# Mutating a nanobody against a bacterial DUF1330 protein

The starting design was a 125-residue nanobody that had no well-defined position on its target, a bacterial DUF1330 domain-containing protein. All structures and outcomes described here are predictions, and none was measured in an experiment.

Target sequence: MKGYSRSWKKHNRIMYGTVEITKGWDTWYKLSEEMKPEMEAVGMKFLFKGCEMDEKKVHVIMEVESMEKAKEFSSNPEVNARRVEAGVVVESTVMVPLKD

Starting nanobody: DVQLVESGGGLVNPGGSLRLSCAASGRTISNYAVGWFRQAPGKEREFVVAILPKGITYDAVSLEGRFTISRDNAKNTVYLQINSLRPEDTAVYYCASQGPGGGFAITESEMYDYWGQGTLVTVSS

Modelled complex:
């Protein structure tokens, strides 16, 4: 089962996500960069990060290698505590798969 | 012991409307993502619409906005309003609930932890 994942979509998914934030874009962006090694360790990688002009909602595109690991990371209490401290409204999180 | 019980299915004429209910027990459903899925005979289960803890909703674009989800927190119940019914909407409709952590991959049925038994909607042709 190794080698050829390019024609198979079962390993990598493209995800669209949104989340509300209360401490602005710069605070969220800083967190997103600090968490990058931990996210990449579970196969999560941002392809795009941006926010709405009022800085209250973040929009992301992500590449995800394992939906199970991503769900575990997203529901981790320590991860979510760090997100809350940065102003993330965790319960507003939406992540949906996209066709590509 | 979380339970979800769908009701409100039945036979309807094309162009009609129907409201399905999903009564939950064993958890406060306003704290979890709740989705509606449907399965027509011989087809795979497909995503219809979901509502998230903050009230944000997502619907399948292919359904052209004809399906609306809502929630009554006092009754711990989620509703599916189906408008402009078509024969291809004939299916068993299921409600399902995710675990904690907001809405993750809400269109993927395998990401839902609890499922109702379903309610049948039949649109006459």
């Amino acid at each position: 089962m190794k080698g050829y994942s390019r024609s198979w979509k079962k390993h990598n998914r493209i995800m669209y996500g949104t989340v509300e934030i209360t401490k602005g874009w710069d605070t969220w962006y800083k967190l997103s960069e600090e968490m990058k090694p931990e996210m990449e360790a579970v196969g999560m990688k941002f392809l795009f990060k941006g926010c709405e002009m009022d800085e209250k909602k973040v929009h992301v595109i992500m590449e995800v290698e394992s939906m199970e690991k991503a769900k575990e990371f997203s529901s981790n209490p320590e991860v979510n505590a760090r997100r809350v401290e940065a102003g993330v409204v965790v319960e507003s999180t939406v992540m949906v798969p996209l066709k590509d | 012991d979380v339970q979800l019980v769908e009701s409100g299915g039945g036979l309807v004429n094309p162009g009609g409307s129907l409201r399905l209910s999903c009564a939950a027990s064993g958890r406060t459903i306003s704290n979890y993502a709740v989705g509606w899925f449907r399965q027509a005979p011989g087809k795979e289960r497909e995503f219809v619409v979901a509502i998230l803890p903050k009230g944000i909703t997502y619907d399948a674009v292919s359904l052209e906005g004809r399906f609306t989800i809502s929630r009554d927190n006092a009754k711990n119940t989620v509703y599916l309003q189906i408008n402009s019914l078509r024969p291809e909407d004939t299916a068993v409709y299921y409600c399902a609930s995710q675990g904690p952590g907001g809405g993750f991959a809400i269109t993927e049925s395998e990401m839902y932890d609890y499922w109702g038994q379903g309610t049948l909607v039949t649109v006459s042709s």

Residues are numbered sequentially along each chain, without an antibody numbering scheme. Every mutation was in the nanobody, and each mutant was made from and compared with the template, meaning the best design up to that point.

## Mutant 1: G103D

G103, in the CDR3 loop, had no assignable partners when it was changed to aspartate. The mutant was predicted to bind worse. It too lacked a settled pose, so contacts could not explain the difference.

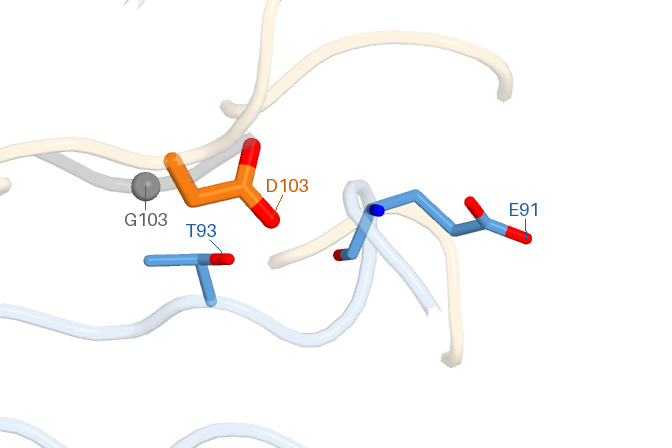
G103D near target E91 and T93, with the old side chain in gray, the new one in orange and target residues in blue. These views use one predicted model apiece and draw its polar contacts as dashes; the text counts only contacts that most of the models share.

## Mutant 2: L52V and G103V

L52 in CDR2 and G103, neither with known contacts, both became valine. This pair was predicted to bind better and became the template.

A defined pose emerged, in which V103 formed backbone hydrogen bonds with target T93 and M95 and packed against target V94. V52 made no lasting contact. Valine favors an extended backbone and may have helped CDR3 pair with the target's strand, although the two mutations were not separated.

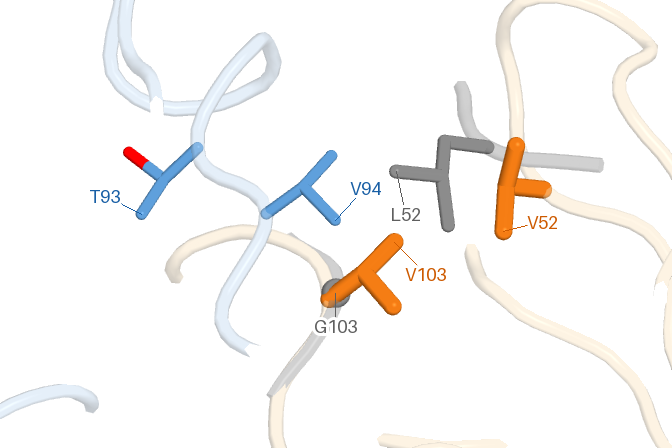
G103V and L52V, shown with target T93 and V94.

## Mutant 3: G101D and F104Y

In CDR3, G101 grazed target S74, N80, R83, V90 and T93, while F104 packed against target M67, A70 and M95. With aspartate and tyrosine in their places, the nanobody was predicted to bind far worse.

No reliable pose remained. Burying either a new charge or a hydroxyl could have been costly, the latter because the phenylalanine's surroundings were nonpolar.

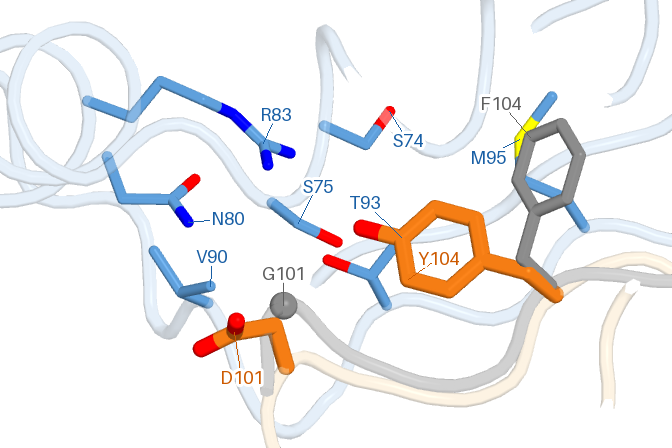
F104Y and G101D amid target S74, N80, R83, T93 and M95.

## Mutant 4: P53R

P53 in CDR2, which had no persistent target contact, was replaced by arginine. The mutant was predicted to bind about as well as the template and was not kept.

R53 formed salt bridges with target E20 and E91 and packed on target S92. The pose shifted, bringing nanobody Y32, V52 and K54 against the target but breaking the backbone hydrogen bond between nanobody A105 and target M95. Gains and losses apparently cancelled.

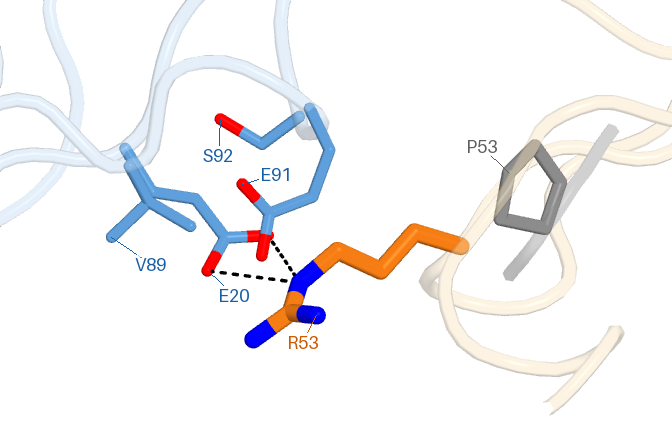
P53R beside target E20, E91 and S92.

## Mutant 5: Y58F and F104Y

Y58 in CDR2, lightly touching target V94, lost its hydroxyl, while F104, resting on target M67, A70 and M95, gained one. The result was predicted to bind far worse.

The nanobody could no longer be placed with confidence. The recurrence of F104Y suggested that this nonpolar patch disfavored a hydroxyl there, but the mutation was never tested alone.

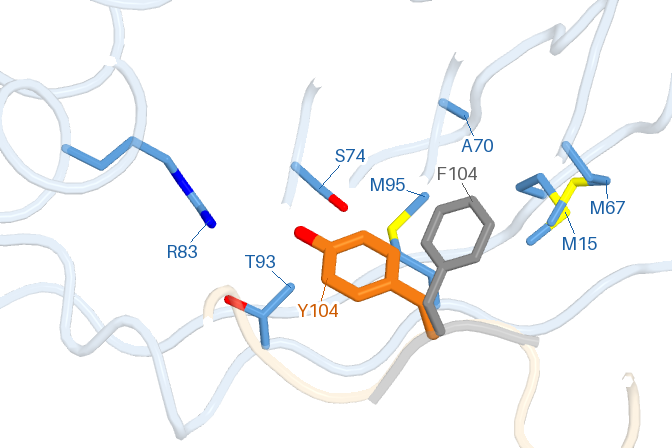
F104Y with target M15, M67, A70 and M95.

## Mutant 6: G102D

G102 in CDR3 brushed target V90, E91 and T93. Substituting aspartate gave a mutant predicted to bind far worse.

This change alone abolished the defined pose. The carboxylate may have been repelled by target E91, or the loop may have needed glycine's small size and flexibility.

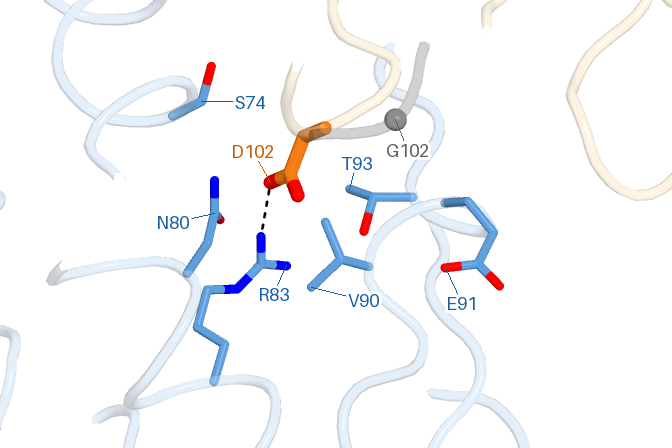
G102D near target R83, V90, E91 and T93.

## Mutant 7: Y58F and P100E

Y58, at the edge of target V94, became phenylalanine, and P100 in CDR3, in slight contact with target S75, became glutamate. The combination was predicted to bind far worse.

It had no dependable pose. Removing the proline might have loosened CDR3, though the missing tyrosine hydroxyl could also have mattered.

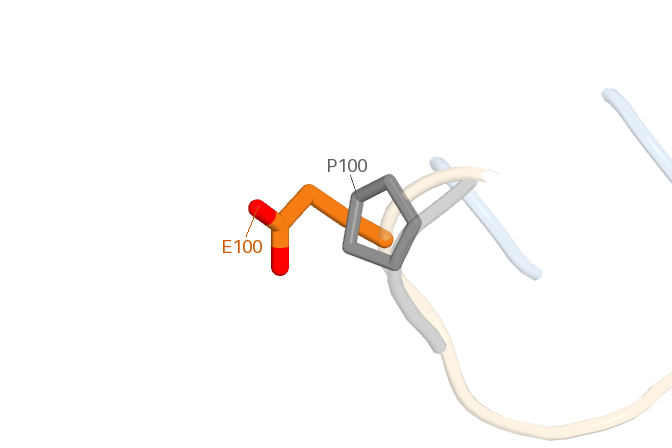
P100E, with no target residue close enough to be drawn.

## Mutant 8: Y58R and G102D

Arginine replaced Y58, which skimmed target V94, and aspartate replaced G102, which skimmed target V90, E91 and T93. This mutant was predicted to bind far worse.

The pose was again lost. Since G102D had done that by itself, little could be inferred about the arginine.

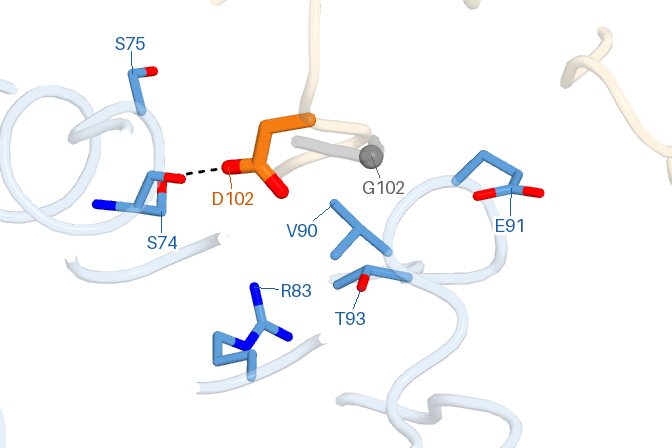
G102D with target S74, R83, V90, E91 and T93.

## Mutant 9: G101I and A105Y

Two small CDR3 residues were enlarged: G101, loosely touching target S74, N80, R83, V90 and T93, and A105, whose backbone hydrogen-bonded to target M95. The mutant was predicted to bind better and took over as the template.

Y105 packed against target M15, M67 and M95 and hydrogen-bonded to target S74, whereas I101 only grazed target N80. The pose shifted. V103 exchanged its backbone bonds and its contact with target V94 for packing on target S74 and T93, and the G102 backbone gained a hydrogen bond to target R83. Flexible methionines mold well around aromatic rings, which plausibly helped, but I101 may also have shaped the loop.

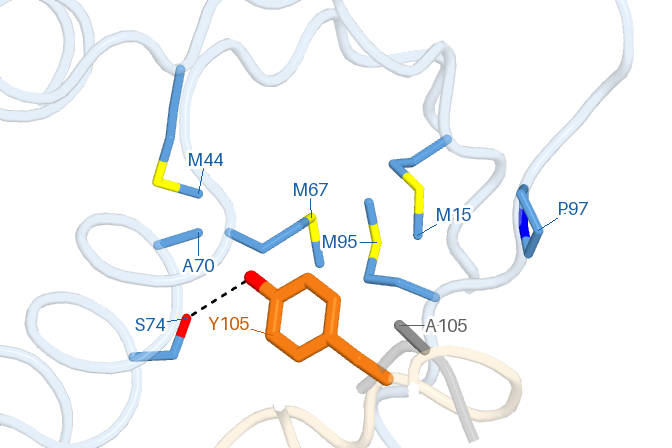
A105Y among target M15, M67, S74 and M95.

## Mutant 10: Y58L and I106Y

Y58 and the CDR3 residue I106 both packed on target V94 and V96, and I106 also shared a backbone hydrogen bond with target M95. Changed to leucine and tyrosine, respectively, they gave a nanobody predicted to bind far worse.

No clear pose survived. Shrinking one side chain and enlarging the other may have spoiled their joint fit over the two valines.

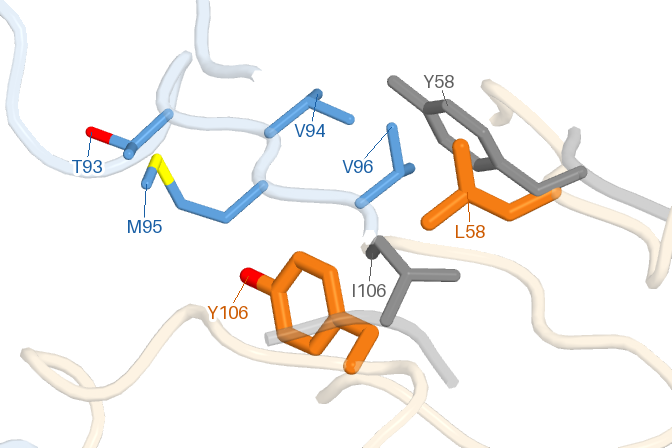
I106Y and Y58L along target T93, V94, M95 and V96.

## Mutant 11: V103G

V103, packed against target S74, T93 and M95, was returned to glycine. The reversion was predicted to bind far worse.

G103 formed backbone hydrogen bonds with target T93 and M95, and nanobody F104 moved into the valine's former place, giving up its packing on target E91 and its backbone bond to target T93. The bond from G102 to target R83 also broke. The valine had apparently held the loop in register.

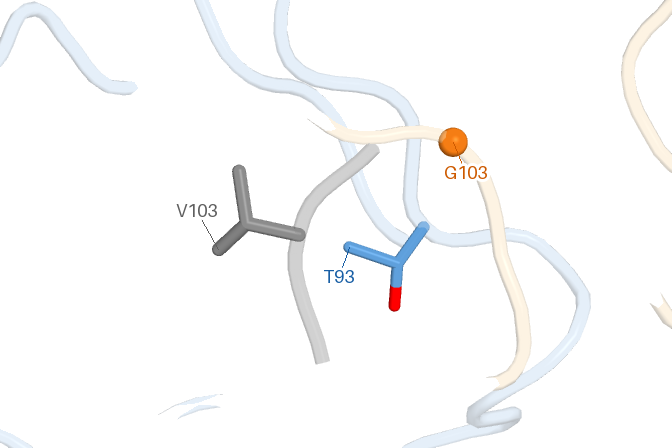
V103G near target T93, with the old binder laid onto the new pose.

## Mutant 12: F104I

In the template, F104 now packed on target E91 and made backbone hydrogen bonds with target T93 and M95. The isoleucine mutant was predicted to bind better and was adopted as the template.

I104 kept both bonds and packed on target V94 instead. Its β-branched side chain probably suited the extended backbone, and a valine offered it a better nonpolar partner than a glutamate had offered the ring.

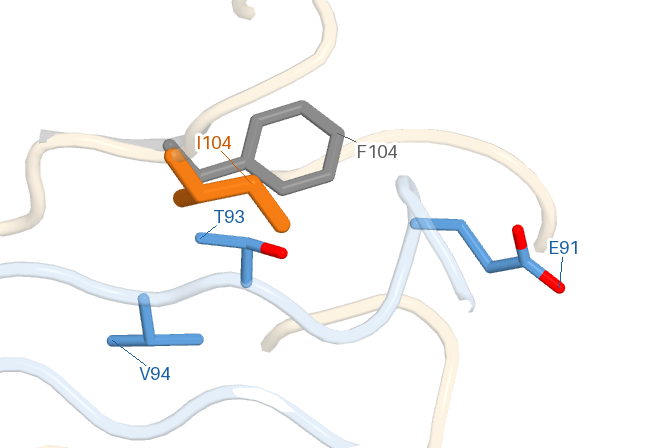
F104I beside target E91, T93 and V94.

## Mutant 13: V103G

V103 still lay against target S74, T93 and M95 when glycine was substituted in the new template. The mutant was predicted to bind far worse.

This time no convincing pose was found, supporting the view that the valine side chain anchored the loop.

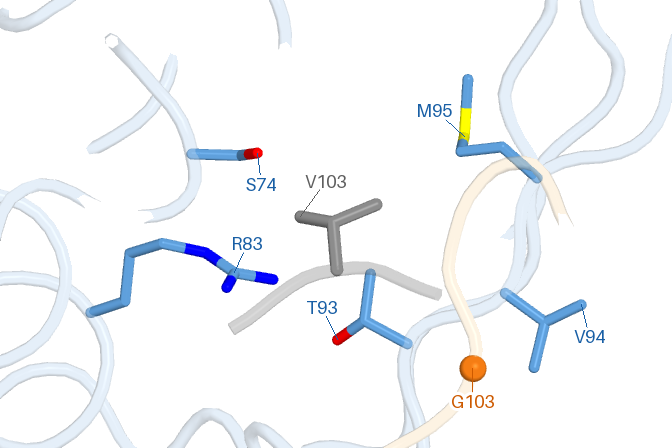
V103G with target S74, T93 and M95, the variant laid onto the earlier design's pose.

## Mutant 14: I101G and S109P

Neither I101 nor S109, both in CDR3, touched the target consistently. With glycine and proline at these positions, the design was predicted to bind far worse.

The G101 backbone gained a hydrogen bond to target N80, but G102 lost its bond to target R83, and P109 made no steady contact. Either mutation could have acted through loop shape, since glycine frees a backbone and proline restricts it.

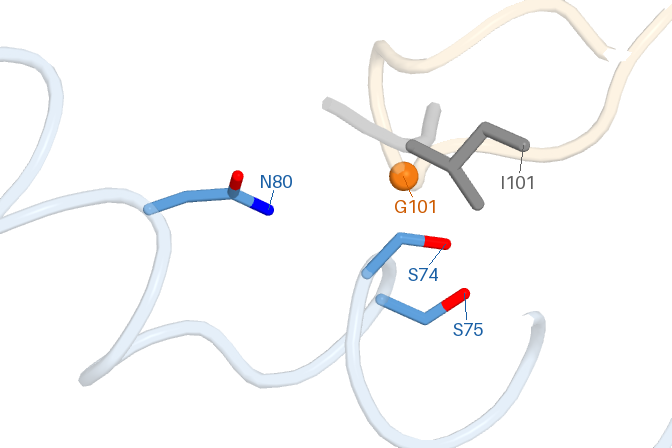
I101G near target S74, S75 and N80.

## Mutant 15: V103G and S109P

Glycine replaced V103, which packed on target S74, T93 and M95, and proline replaced S109, which had no regular partner. Together they were predicted to bind far worse.

The pose became uncertain, as it had with V103G alone, so the proline's contribution could not be judged.

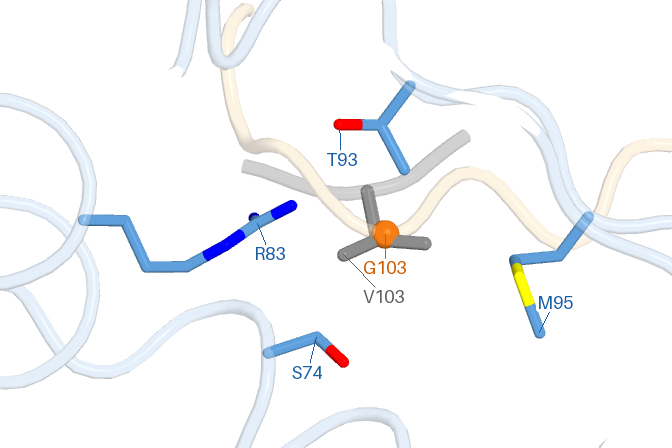
V103G with target S74, R83, T93 and M95.

## Mutant 16: P53R and I101G

P53, in marginal contact with target E91, became arginine, and I101, without a stable contact, became glycine. The mutant was predicted to bind worse.

R53 packed on target E20, E91 and S92 and formed a salt bridge with E20, while nanobody Y32 and V52 also gained contacts. However, nanobody E110 lost its salt bridge with target R13 and its packing on target M67. G101 again bonded to target N80 as G102 released target R83, hinting that I101 helped position its neighbor.

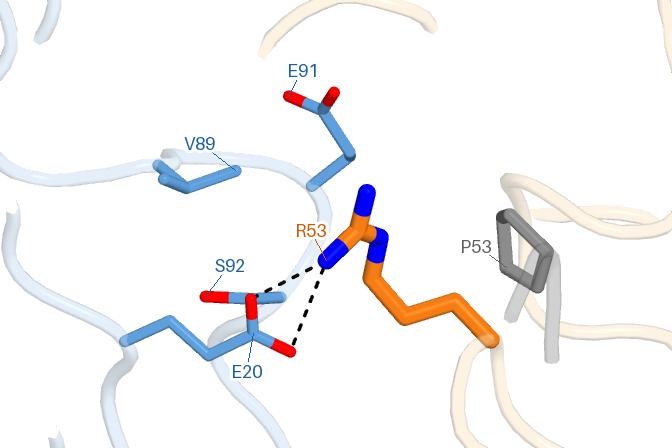
P53R beside target E20, E91 and S92.

## Mutant 17: Y58L and I104R

Y58, lying on target V94 and V96, became leucine. I104, which packed on target V94 and paired with the backbone of target T93 and M95, became arginine. The mutant was predicted to bind far worse.

It had no trustworthy pose. Both changes altered the covering of target V94, and a charged side chain was probably ill suited to that nonpolar surface.

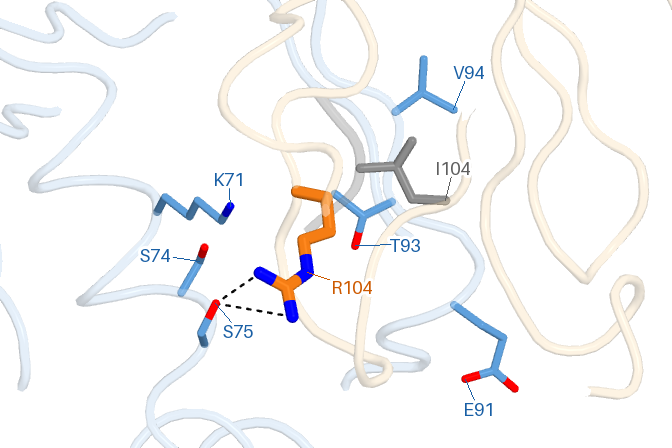
I104R with target E91, T93 and V94.

## Mutant 18: G102V and E108Q

G102, hydrogen-bonded through its backbone to target R83, became valine. E108 in CDR3, which formed a salt bridge with target R13 and packed on target M67, became glutamine. This pair was predicted to bind far worse.

The nanobody lost its defined placement. Valine may have crowded a position suited to glycine, and neutral glutamine could not have sustained the salt bridge.

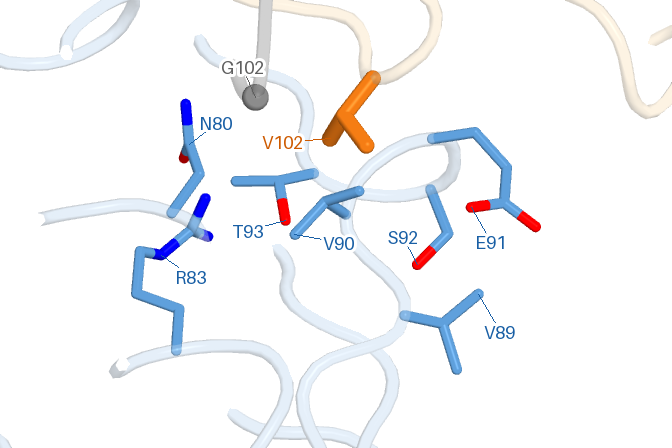
G102V near target N80, R83, V90 and E91, the variant laid onto the earlier design's pose.

## Mutant 19: Y58W and I106V

Y58 and I106, which shared target V94 and V96, became tryptophan and valine. The mutant was predicted to bind about equally well, and the template was retained.

Both new residues packed on the same valines, and V106 kept the backbone bond to target M95. Preserving an aromatic ring and a β-branched side chain seemed sufficient to preserve the fit.

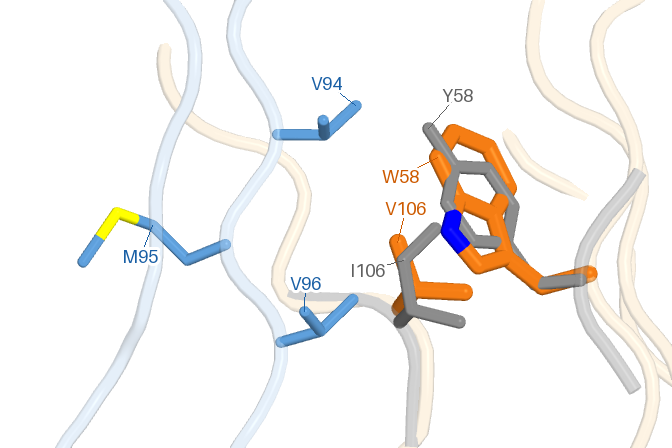
I106V and Y58W against target V94, M95 and V96.

## The final design

The best design was mutant 12, carrying L52V, G101I, G103V, F104I and A105Y. It was predicted to bind far better than the starting nanobody, with moderate confidence in the modelled interface.

Final nanobody: DVQLVESGGGLVNPGGSLRLSCAASGRTISNYAVGWFRQAPGKEREFVVAIVPKGITYDAVSLEGRFTISRDNAKNTVYLQINSLRPEDTAVYYCASQGPIGVIYITESEMYDYWGQGTLVTVSS

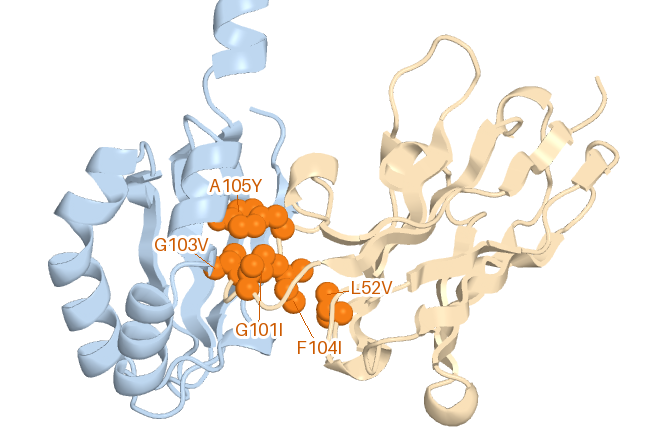
The whole final complex, with the target in pale blue, the nanobody in pale orange and side chains that differ from the start as orange spheres.

## What the predictions favored

The predictions favored an extended CDR3 paired with the target's backbone at T93 and M95 through nanobody I104 and I106. Nonpolar, β-branched side chains suited nanobody positions 103, 104 and 106. V103 packed against target S74, T93 and M95, while I104, I106 and an aromatic residue at nanobody position 58 covered target V94 and V96. Nanobody Y105 rested among target M15, M67 and M95.

Complementary charges surrounded this core: nanobody E108 and E110 met target R13, nanobody D113 met target K71, and nanobody K54 met target E20. Adding further salt bridges through R53 brought no predicted gain. Glycine was favored at nanobody position 102, where the backbone bonded to target R83, and isoleucine at 101 may have supported that arrangement.

The clearest substitutions to avoid were glycine at nanobody position 103 and aspartate at 102, each predicted to weaken binding greatly on its own. Aspartate at 103 was also disfavored in the starting design. Tyrosine or arginine at 104, tyrosine at 106, nonaromatic residues at 58 and proline at 109 appeared only in double mutants predicted to bind far worse, so they warranted caution without being individually implicated.